User: How does a small protein grip a long, mostly greasy helical surface that also has polar and charged groups to satisfy? That is the problem at this site on a bacterial SLATT domain-containing protein. The binder is a 63-residue minibinder with two helices.

Target: MFDKNKLLDKCEAMTLLCTKASTHWNIIKIWFQIPLVITSSAMCIINSISEDANAMKIPNIVVNAVSVLIMSLNNSIKAGEKFEIFKKLSTQFMVLSQEIEGIEEEITKEKADLLVLKYDNLITDCAFEEIPEKYKLLVASKYSEAERHVPIQINGTIGNVIKKVNGINYQINNNIV

Starting binder: SSPMLAMIRKRIQKGAGLVAFAKKLAEKASGENRKKGMKNLAIWEQRFKDLVESFEEAEADAN

Folding the sequences together gives this model.
């Protein structure tokens, strides 16, 4: 009826996946921050050493235009927001996994259904399209090779490539049941 | 740590040197150039602080 290990495996897999997704978006955020720091340094130097404001008009315009372009791209991509969302989700899956791991006795059907509902709600909040396929493959392969349960949402990543094991043509349960 | 994080760390270290140089120039400026320089220094300092915080979070996640 309630499969503790199945739900625990899925929560742990999702914790790992969301952590990798959050790191991915944080690195993208850093790549926008680096050029913005550089442009700010350039503006500080330009405006601090020039005594002829007219001589610095073109450098100021160019650096400001580059900075606006970088900020516009950053606002469109929203890497910082995606980082925060996946970090929050990773924490929520981790907390849920700790709650499930602490179960030592039989639980009521209502409690079991509540835990499954918590998992499903977190899954609904997860934007899987914003997670790089390489991390979906990494996590799905790690848990599949350990013969542990894999979240359905990433299990099809393995199945998109028909696996061959010792000459056996093997369709991993990709998209369905 | 990852090669990407190592590359970013080197960029931050180089940026810190440029930052210190830019701060000295802004503090030596006078008049309108000083006002503009100090305004850009404040923007720059906030952006550098944000960058360091984001990098420290990325290092923590990698460990």
């Amino acid at each position: 009826m309630f499969d503790k290990n199945k739900l625990l495996d899925k929560c742990e897999a999702m914790t790992l996946l969301c952590t990798k997704a959050s790191t991915h978006w944080n690195i993208i955020k850093i790549w926008f921050q680096i050029p913005l720091v550089i442009t700010s340094s350039a503006m500080c130097i330009i405006n601090s050493i020039s005594e002829d404001a007219n001589a610095m008009k073109i450098p100021n315009i160019v650096v400001n235009a580059v900075s606006v372009l970088i900020m516009s791209l950053n606002n469109s991509i929203k890497a910082g927001e995606k980082f925060e969302i996946f970090k929050k989700l990773s924490t929520q899956f981790m907390v849920l996994s700790q709650e499930i791991e602490g179960i030592e006795e039989e639980i009521t059907k209502e409690k079991a259904d509540l835990l499954v509902l918590k998992y499903d709600n977190l899954i609904t909040d997860c934007a899987f399209e914003e997670i790089p396929e390489k991390y979906k493959l990494l996590v799905a392969s790690k848990y599949s090779e350990a013969e542990r349960h894999v979240p359905i949402q990433i299990n099809g990543t393995i199945g998109n490539v028909i696996k061959k094991v010792n000459g056996i043509n093997y369709q991993i349960n990709n998209n369905i049941v | 740590s990852s090669p990407m994080l190592a590359m970013i760390r080197k960029r931050i270290q180089k940026g810190a040197g440029l930052v210190a140089f830019a701060k000295k120039l802004a503090e030596k400026a006078s008049g309108e150039n000083r006002k503009k320089g100090m305004k850009n220094l404040a923007i720059w300092e906030q952006r550098f602080k944000d960058l360091v915080e984001s990098f420290e979070e990325a290092e923590a996640d990698a460990n």

Model: It has to cover nonpolar surface with side chains that fit, while finding partners for any polar groups it cuts off from water. All the structures and binding outcomes here are computed, not measured. Each trial makes one substitution in the current lead, the best binder so far, and is compared with it.

User: Tell me plainly whether E57->R helps or harms binding.

Model: It harms predicted binding. E57, on the binder's second helix, rests against target F83 and forms a salt bridge with target K87. With arginine, the binder cannot be placed reliably. Setting a positive charge beside the lysine probably turns attraction into repulsion.

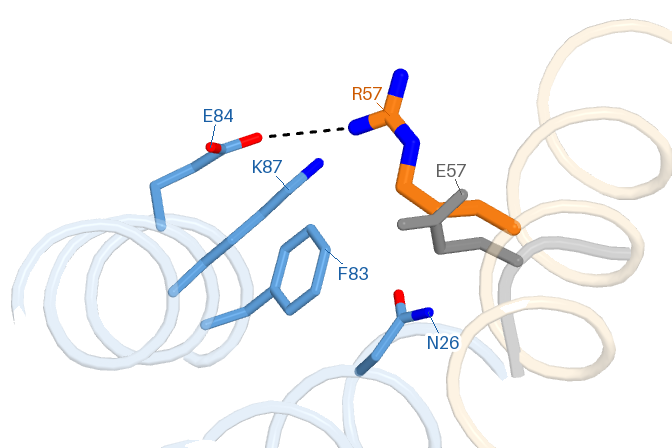
E57->R near target F83, E84 and K87, with the old side chain gray, the new one orange and target residues blue. In every panel, a dashed line is a polar contact in that particular model; some don't hold up in repeat predictions, and the text doesn't count them.

User: How would A29->L change the binder's engagement with the target?

Model: It weakens modelled engagement. A29, in the loop between the binder's helices, only grazes target S48, and the leucine variant has no dependable bound arrangement. A larger, greasy side chain may fit poorly at this polar spot.

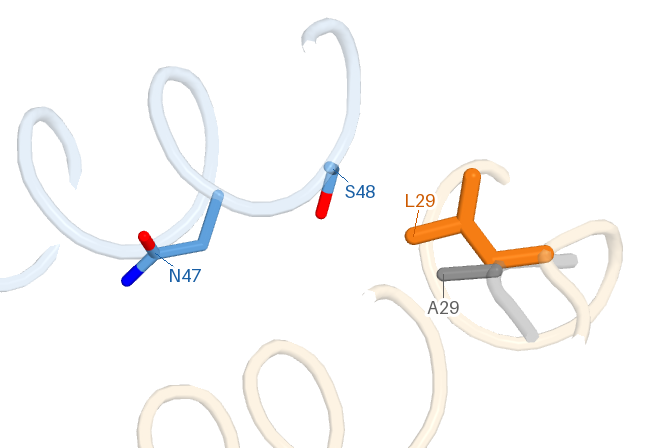
A29->L beside target N47 and S48.

User: Assume E57->D is introduced. Is binding predicted to drop?

Model: No, it's predicted to stay about level, so the starting binder remains the current lead. Aspartate keeps both the packing against target F83 and the salt bridge to target K87. Taken with the arginine result, this suggests that negative charge matters more here than reach.

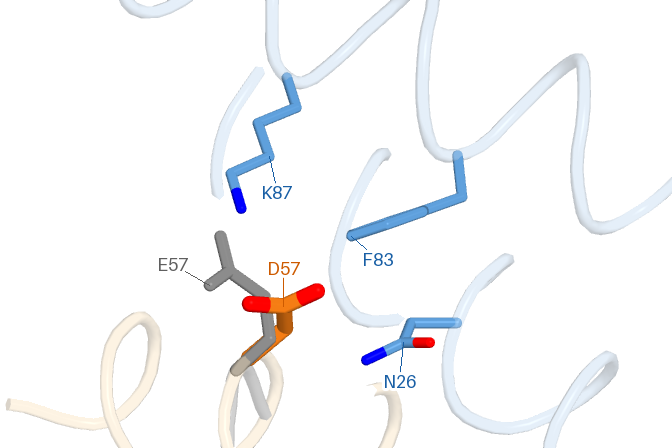
E57->D with target N26, F83 and K87.

User: Weaker or stronger: the binder with S54->A?

Model: Weaker, in the prediction. S54, on the binder's second helix, hydrogen-bonds to target K29 and Q33, lies against target I30 and makes a backbone hydrogen bond with target N26. The alanine variant's position on the target is uncertain, plausibly because the hydroxyl helps hold the helix in register.

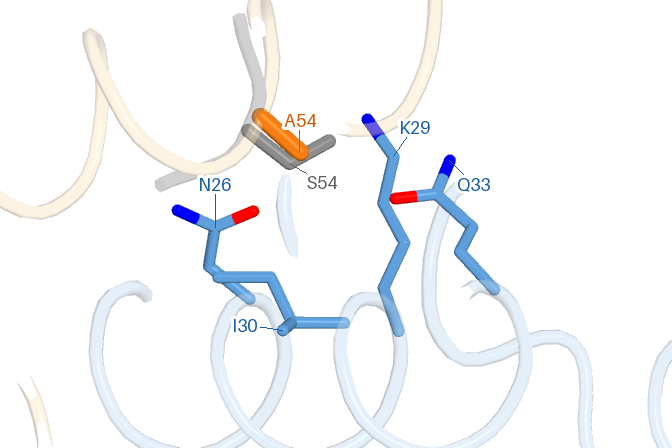
S54->A among target N26, K29, I30 and Q33.

User: Does the S54->M variant bind more tightly than the current lead?

Model: No, predicted binding is weaker, and no convincing complex emerges. Methionine offers more nonpolar surface, but it needs more room and cannot reproduce serine's side-chain hydrogen bonds to target K29 and Q33. Either drawback could be responsible.

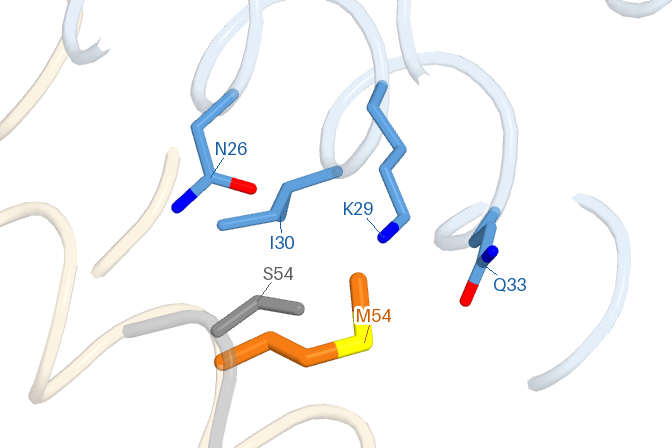
S54->M among target N26, K29, I30 and Q33.

User: Does G15->L help or harm binding?

Model: It helps predicted binding, and this variant becomes the current lead. G15, on the binder's first helix, makes no lasting contact with the target, whereas leucine nestles against target I34, V37 and I38. Burying that hydrophobic patch is the likely benefit. Leucine also favors a helix more than glycine does, which may contribute.

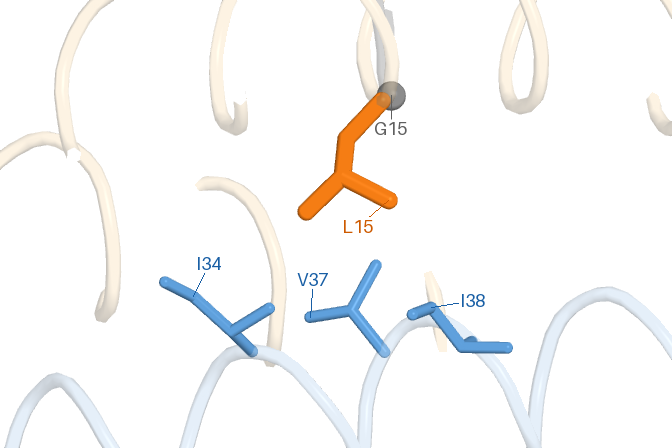
G15->L facing target I34, V37 and I38.

User: How would L15->F change engagement?

Model: It weakens computed engagement, so L15 stays. Phenylalanine meets the same target residues, I34, V37 and I38, but other contacts shift: binder I8 trades target W31 for I34, and binder A22 loses target I45. The rigid ring may nudge the first helix out of its preferred seat.

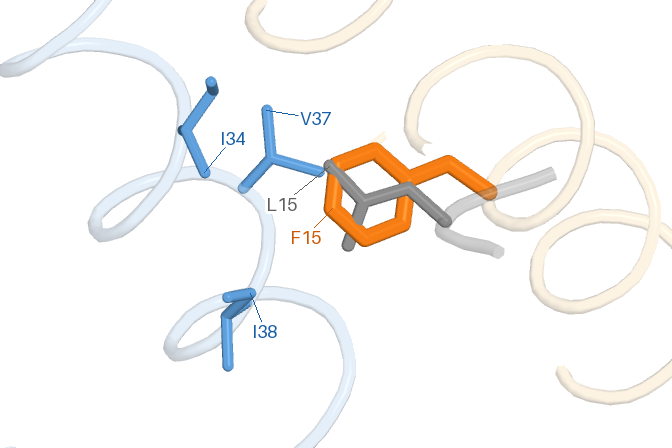
L15->F facing target I34, V37 and I38.

User: Suppose S54->F is introduced. Is binding predicted to drop?

Model: Yes, it's predicted to drop sharply. Serine's hydroxyl is no longer there for target K29 and Q33, and the binder finds no well-defined placement. A bulky ring probably crowds a spot where the two proteins approach closely.

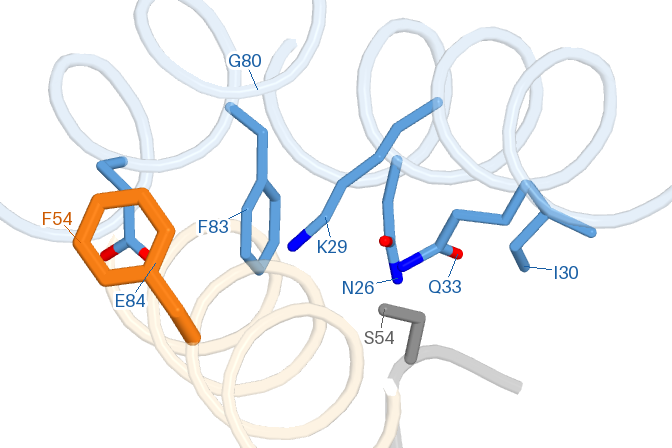
S54->F laid onto the earlier design's pose, near target N26, K29, I30, Q33 and F83.

User: Weaker or stronger with F55->W?

Model: Neither, as modelled, and the current lead keeps F55. Both rings merely brush target I30 from the binder's second helix. The position seems too peripheral for a larger aromatic surface to add anything.

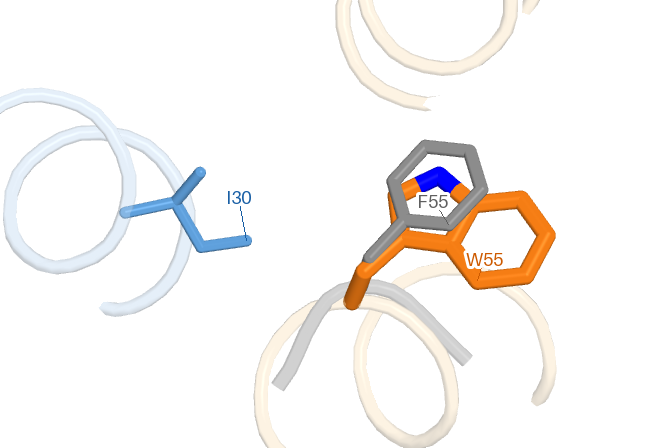
F55->W next to target I30.

User: Does the L51->T variant hold the target more tightly than the current lead?

Model: No, binding is expected to be weaker. L51, on the binder's second helix, lies across target I30, Q33 and I34, while threonine keeps only Q33. Binder R11 picks up target I34, apparently without making up the loss. Threonine is probably too short and polar to cover those isoleucines.

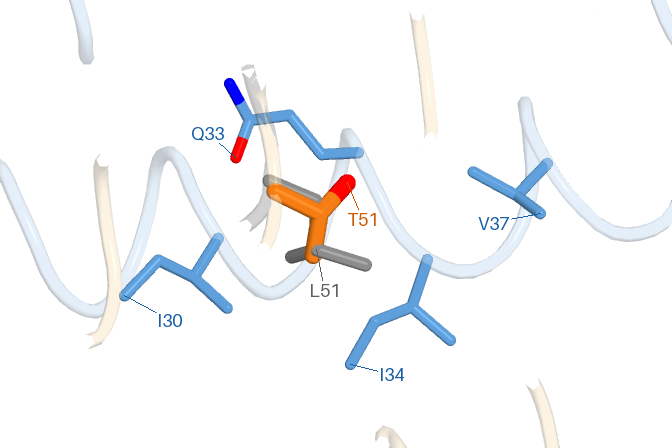
L51->T with target I30, Q33, I34 and V37.

User: Plainly, does D61->A help or harm?

Model: It helps, by the prediction, and joins L15 in the current lead. D61, near the end of the binder's second helix, hydrogen-bonds to target T23 and forms a salt bridge with target K87. Alanine only skims T23, so the contacts don't explain the gain. One possibility is that those polar bonds repay too little of the cost of pulling aspartate from water, and another is that alanine steadies the helix.

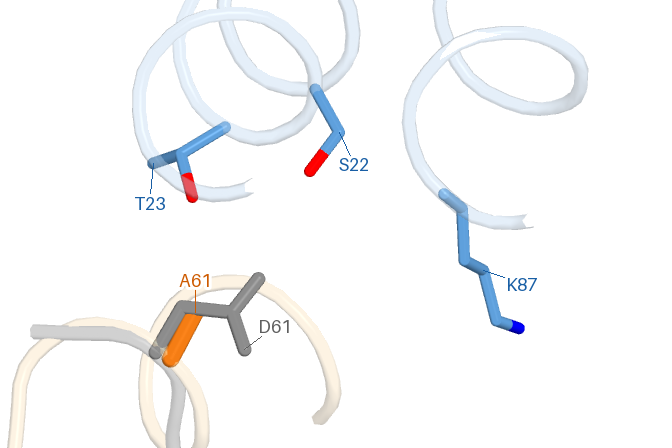
D61->A near target S22, T23 and K87.

User: How would S54->R change the binder's engagement?

Model: It greatly weakens predicted engagement. Serine's network with target N26, K29 and Q33 gives way to a complex too uncertain to interpret. Arginine can donate hydrogen bonds, but it is long and brings positive charge near target K29. Alongside alanine, methionine and phenylalanine, it suggests that this position needs small size and hydrogen bonding together.

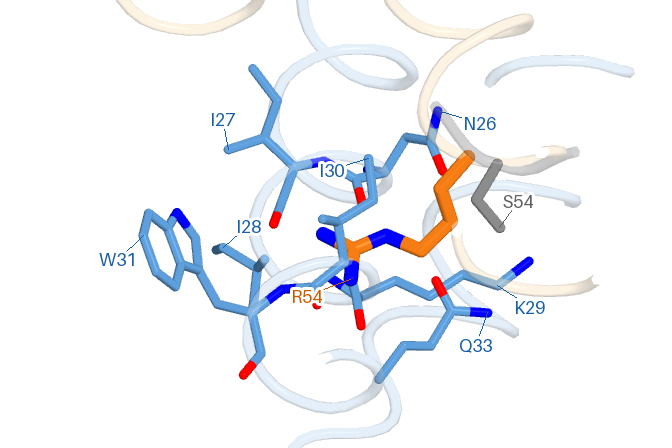
S54->R laid onto the earlier design's pose, near target N26, K29, I30 and Q33.

User: With L18->S, is binding predicted to fall?

Model: No, it's predicted to stay roughly level, and L18 is retained. On the binder's first helix, leucine presses against target S41, which serine hardly reaches. Binder L15 loses target I34 and binder F48 loses target V37, while binder L41 and W44 gain target C44 and V37, respectively. These shifts may offset one another.

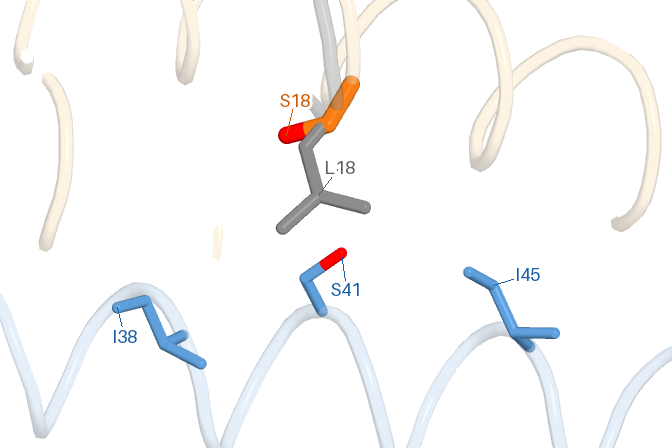
L18->S beside target I38, S41 and I45.

User: Weaker or stronger: the binder with I8->Y?

Model: Far weaker, as computed. I8, early in the binder's first helix, tucks against target I30 and W31. With tyrosine there is no trustworthy docking geometry. Its ring may be too large for the space, or its hydroxyl costly to bury.

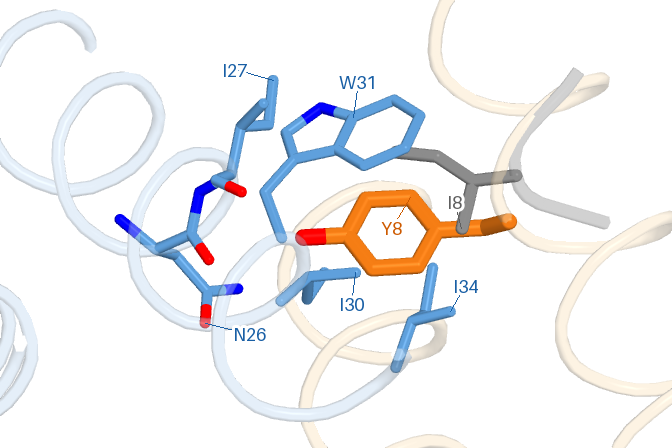
I8->Y laid onto the earlier design's pose, near target I27, I30, W31 and I34.

User: Does the L51->I variant bind more tightly than the current lead?

Model: No, modelled binding is weaker. Isoleucine keeps target Q33 and I34 but exchanges I30 for V37. Elsewhere, binder L15 loses target I38, binder F48 loses target V37, and binder D50 loses its backbone hydrogen bond with target Q33, although binder L18 and N33 gain target I38 and N47, respectively. Both isoleucine and threonine branch next to the backbone and miss target I30, so leucine's shape seems to matter as well as its greasiness.

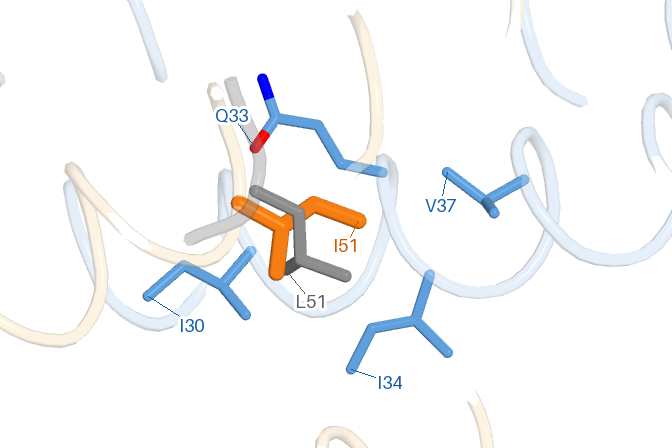
L51->I with target I30, Q33, I34 and V37.

User: Tell me whether I43->T helps or harms binding.

Model: Neither, really, in the prediction, so I43 stays. This residue on the binder's second helix sits lightly against target S40, and threonine makes no consistent contact. Binder R47 also loses its packing and hydrogen bond with target L36, and binder D50 its backbone bond with target Q33. The contacts don't explain why those losses cost so little.

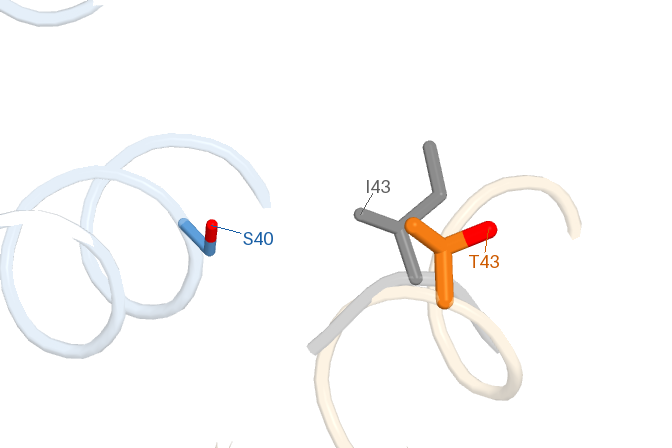
I43->T next to target S40.

User: How would I8->F alter engagement with the target?

Model: It weakens predicted engagement severely. Isoleucine's fit against target I30 and W31 is replaced by no clear binding arrangement. Since phenylalanine lacks tyrosine's hydroxyl and also fares badly, the bulky, flat ring is the likelier problem in both.

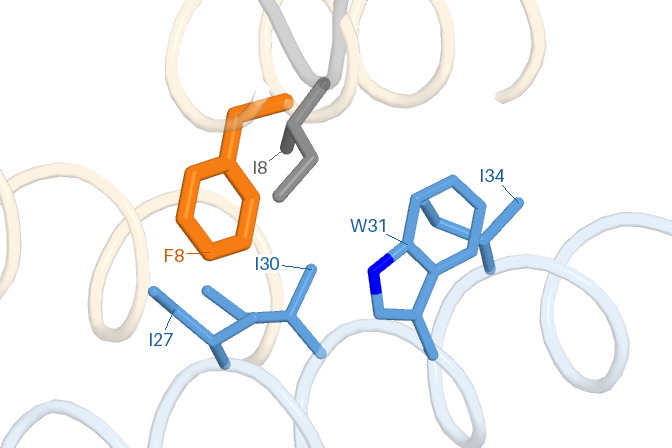
I8->F laid onto the earlier design's pose, near target I27, I30, W31 and I34.

User: Assume W44->A is introduced. Is binding predicted to drop?

Model: No, it's predicted to rise greatly, and the substitution is carried forward. W44, midway along the binder's second helix, leans on target S40 and C44 in the current lead. Alanine keeps only S40, but binder L18, L41 and I43 now settle against target I38, C44 and S40, respectively. Binder R47 gives up its hydrogen bond to target S40. Tryptophan may act as a wedge, so that removing it lets both helices sit more snugly.

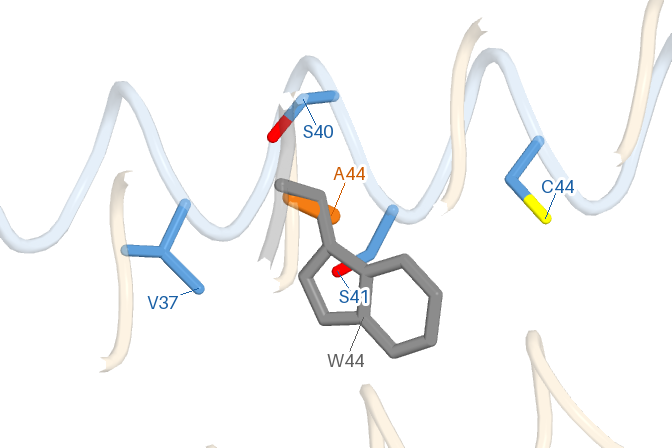
W44->A facing target V37, S40, S41 and C44.

User: Which design comes out best overall?

Model: The one carrying G15->L, D61->A and W44->A. Its predicted binding is far better than the starting binder's, and its interface is modelled with confidence.

Final binder: SSPMLAMIRKRIQKLAGLVAFAKKLAEKASGENRKKGMKNLAIAEQRFKDLVESFEEAEAAAN

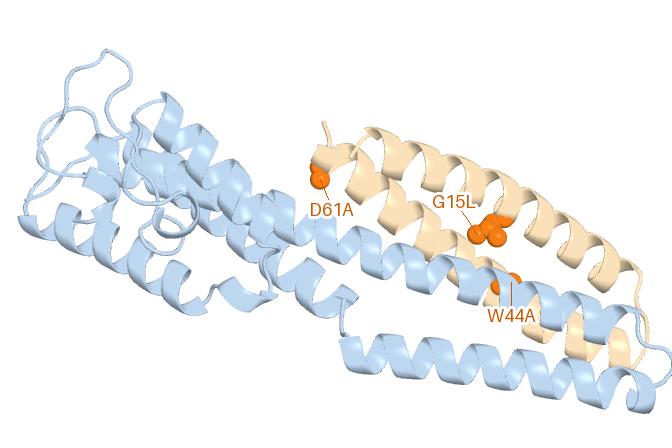
The whole final complex, with the target pale blue, the binder pale orange and the side chains changed by G15->L, W44->A and D61->A as orange spheres.

User: So what does this target want from a binder?

Model: The predictions favor a long, closely fitted nonpolar face. Binder I8 covers target I30 and W31, binder L15 covers target I34, V37 and I38, and binder L51 spans target I30, Q33 and I34. Aliphatic side chains of those shapes fare best among the ones tried. Binder M4 and M7 extend the face over target W31, and binder F21, A22 and L25 over target I45, though no trial tests them.

They also favor particular polar anchors: a small hydrogen-bonding serine at binder position 54, facing target K29 and Q33, and either acidic residue at binder position 57, facing target K87. At binder positions 44 and 61, alanine is preferred even though the original residues make more contact. Binder positions 18, 43 and 55 tolerate the substitutions tried.

In the binder, the predictions argue against aromatic rings at 8 and 15, leucine at loop position 29, tryptophan at 44, branching next to the backbone at 51, added bulk or a missing hydroxyl at 54, and positive charge at 57. They favor side chains that fit their own patch of the target while leaving their neighbors room to reach theirs.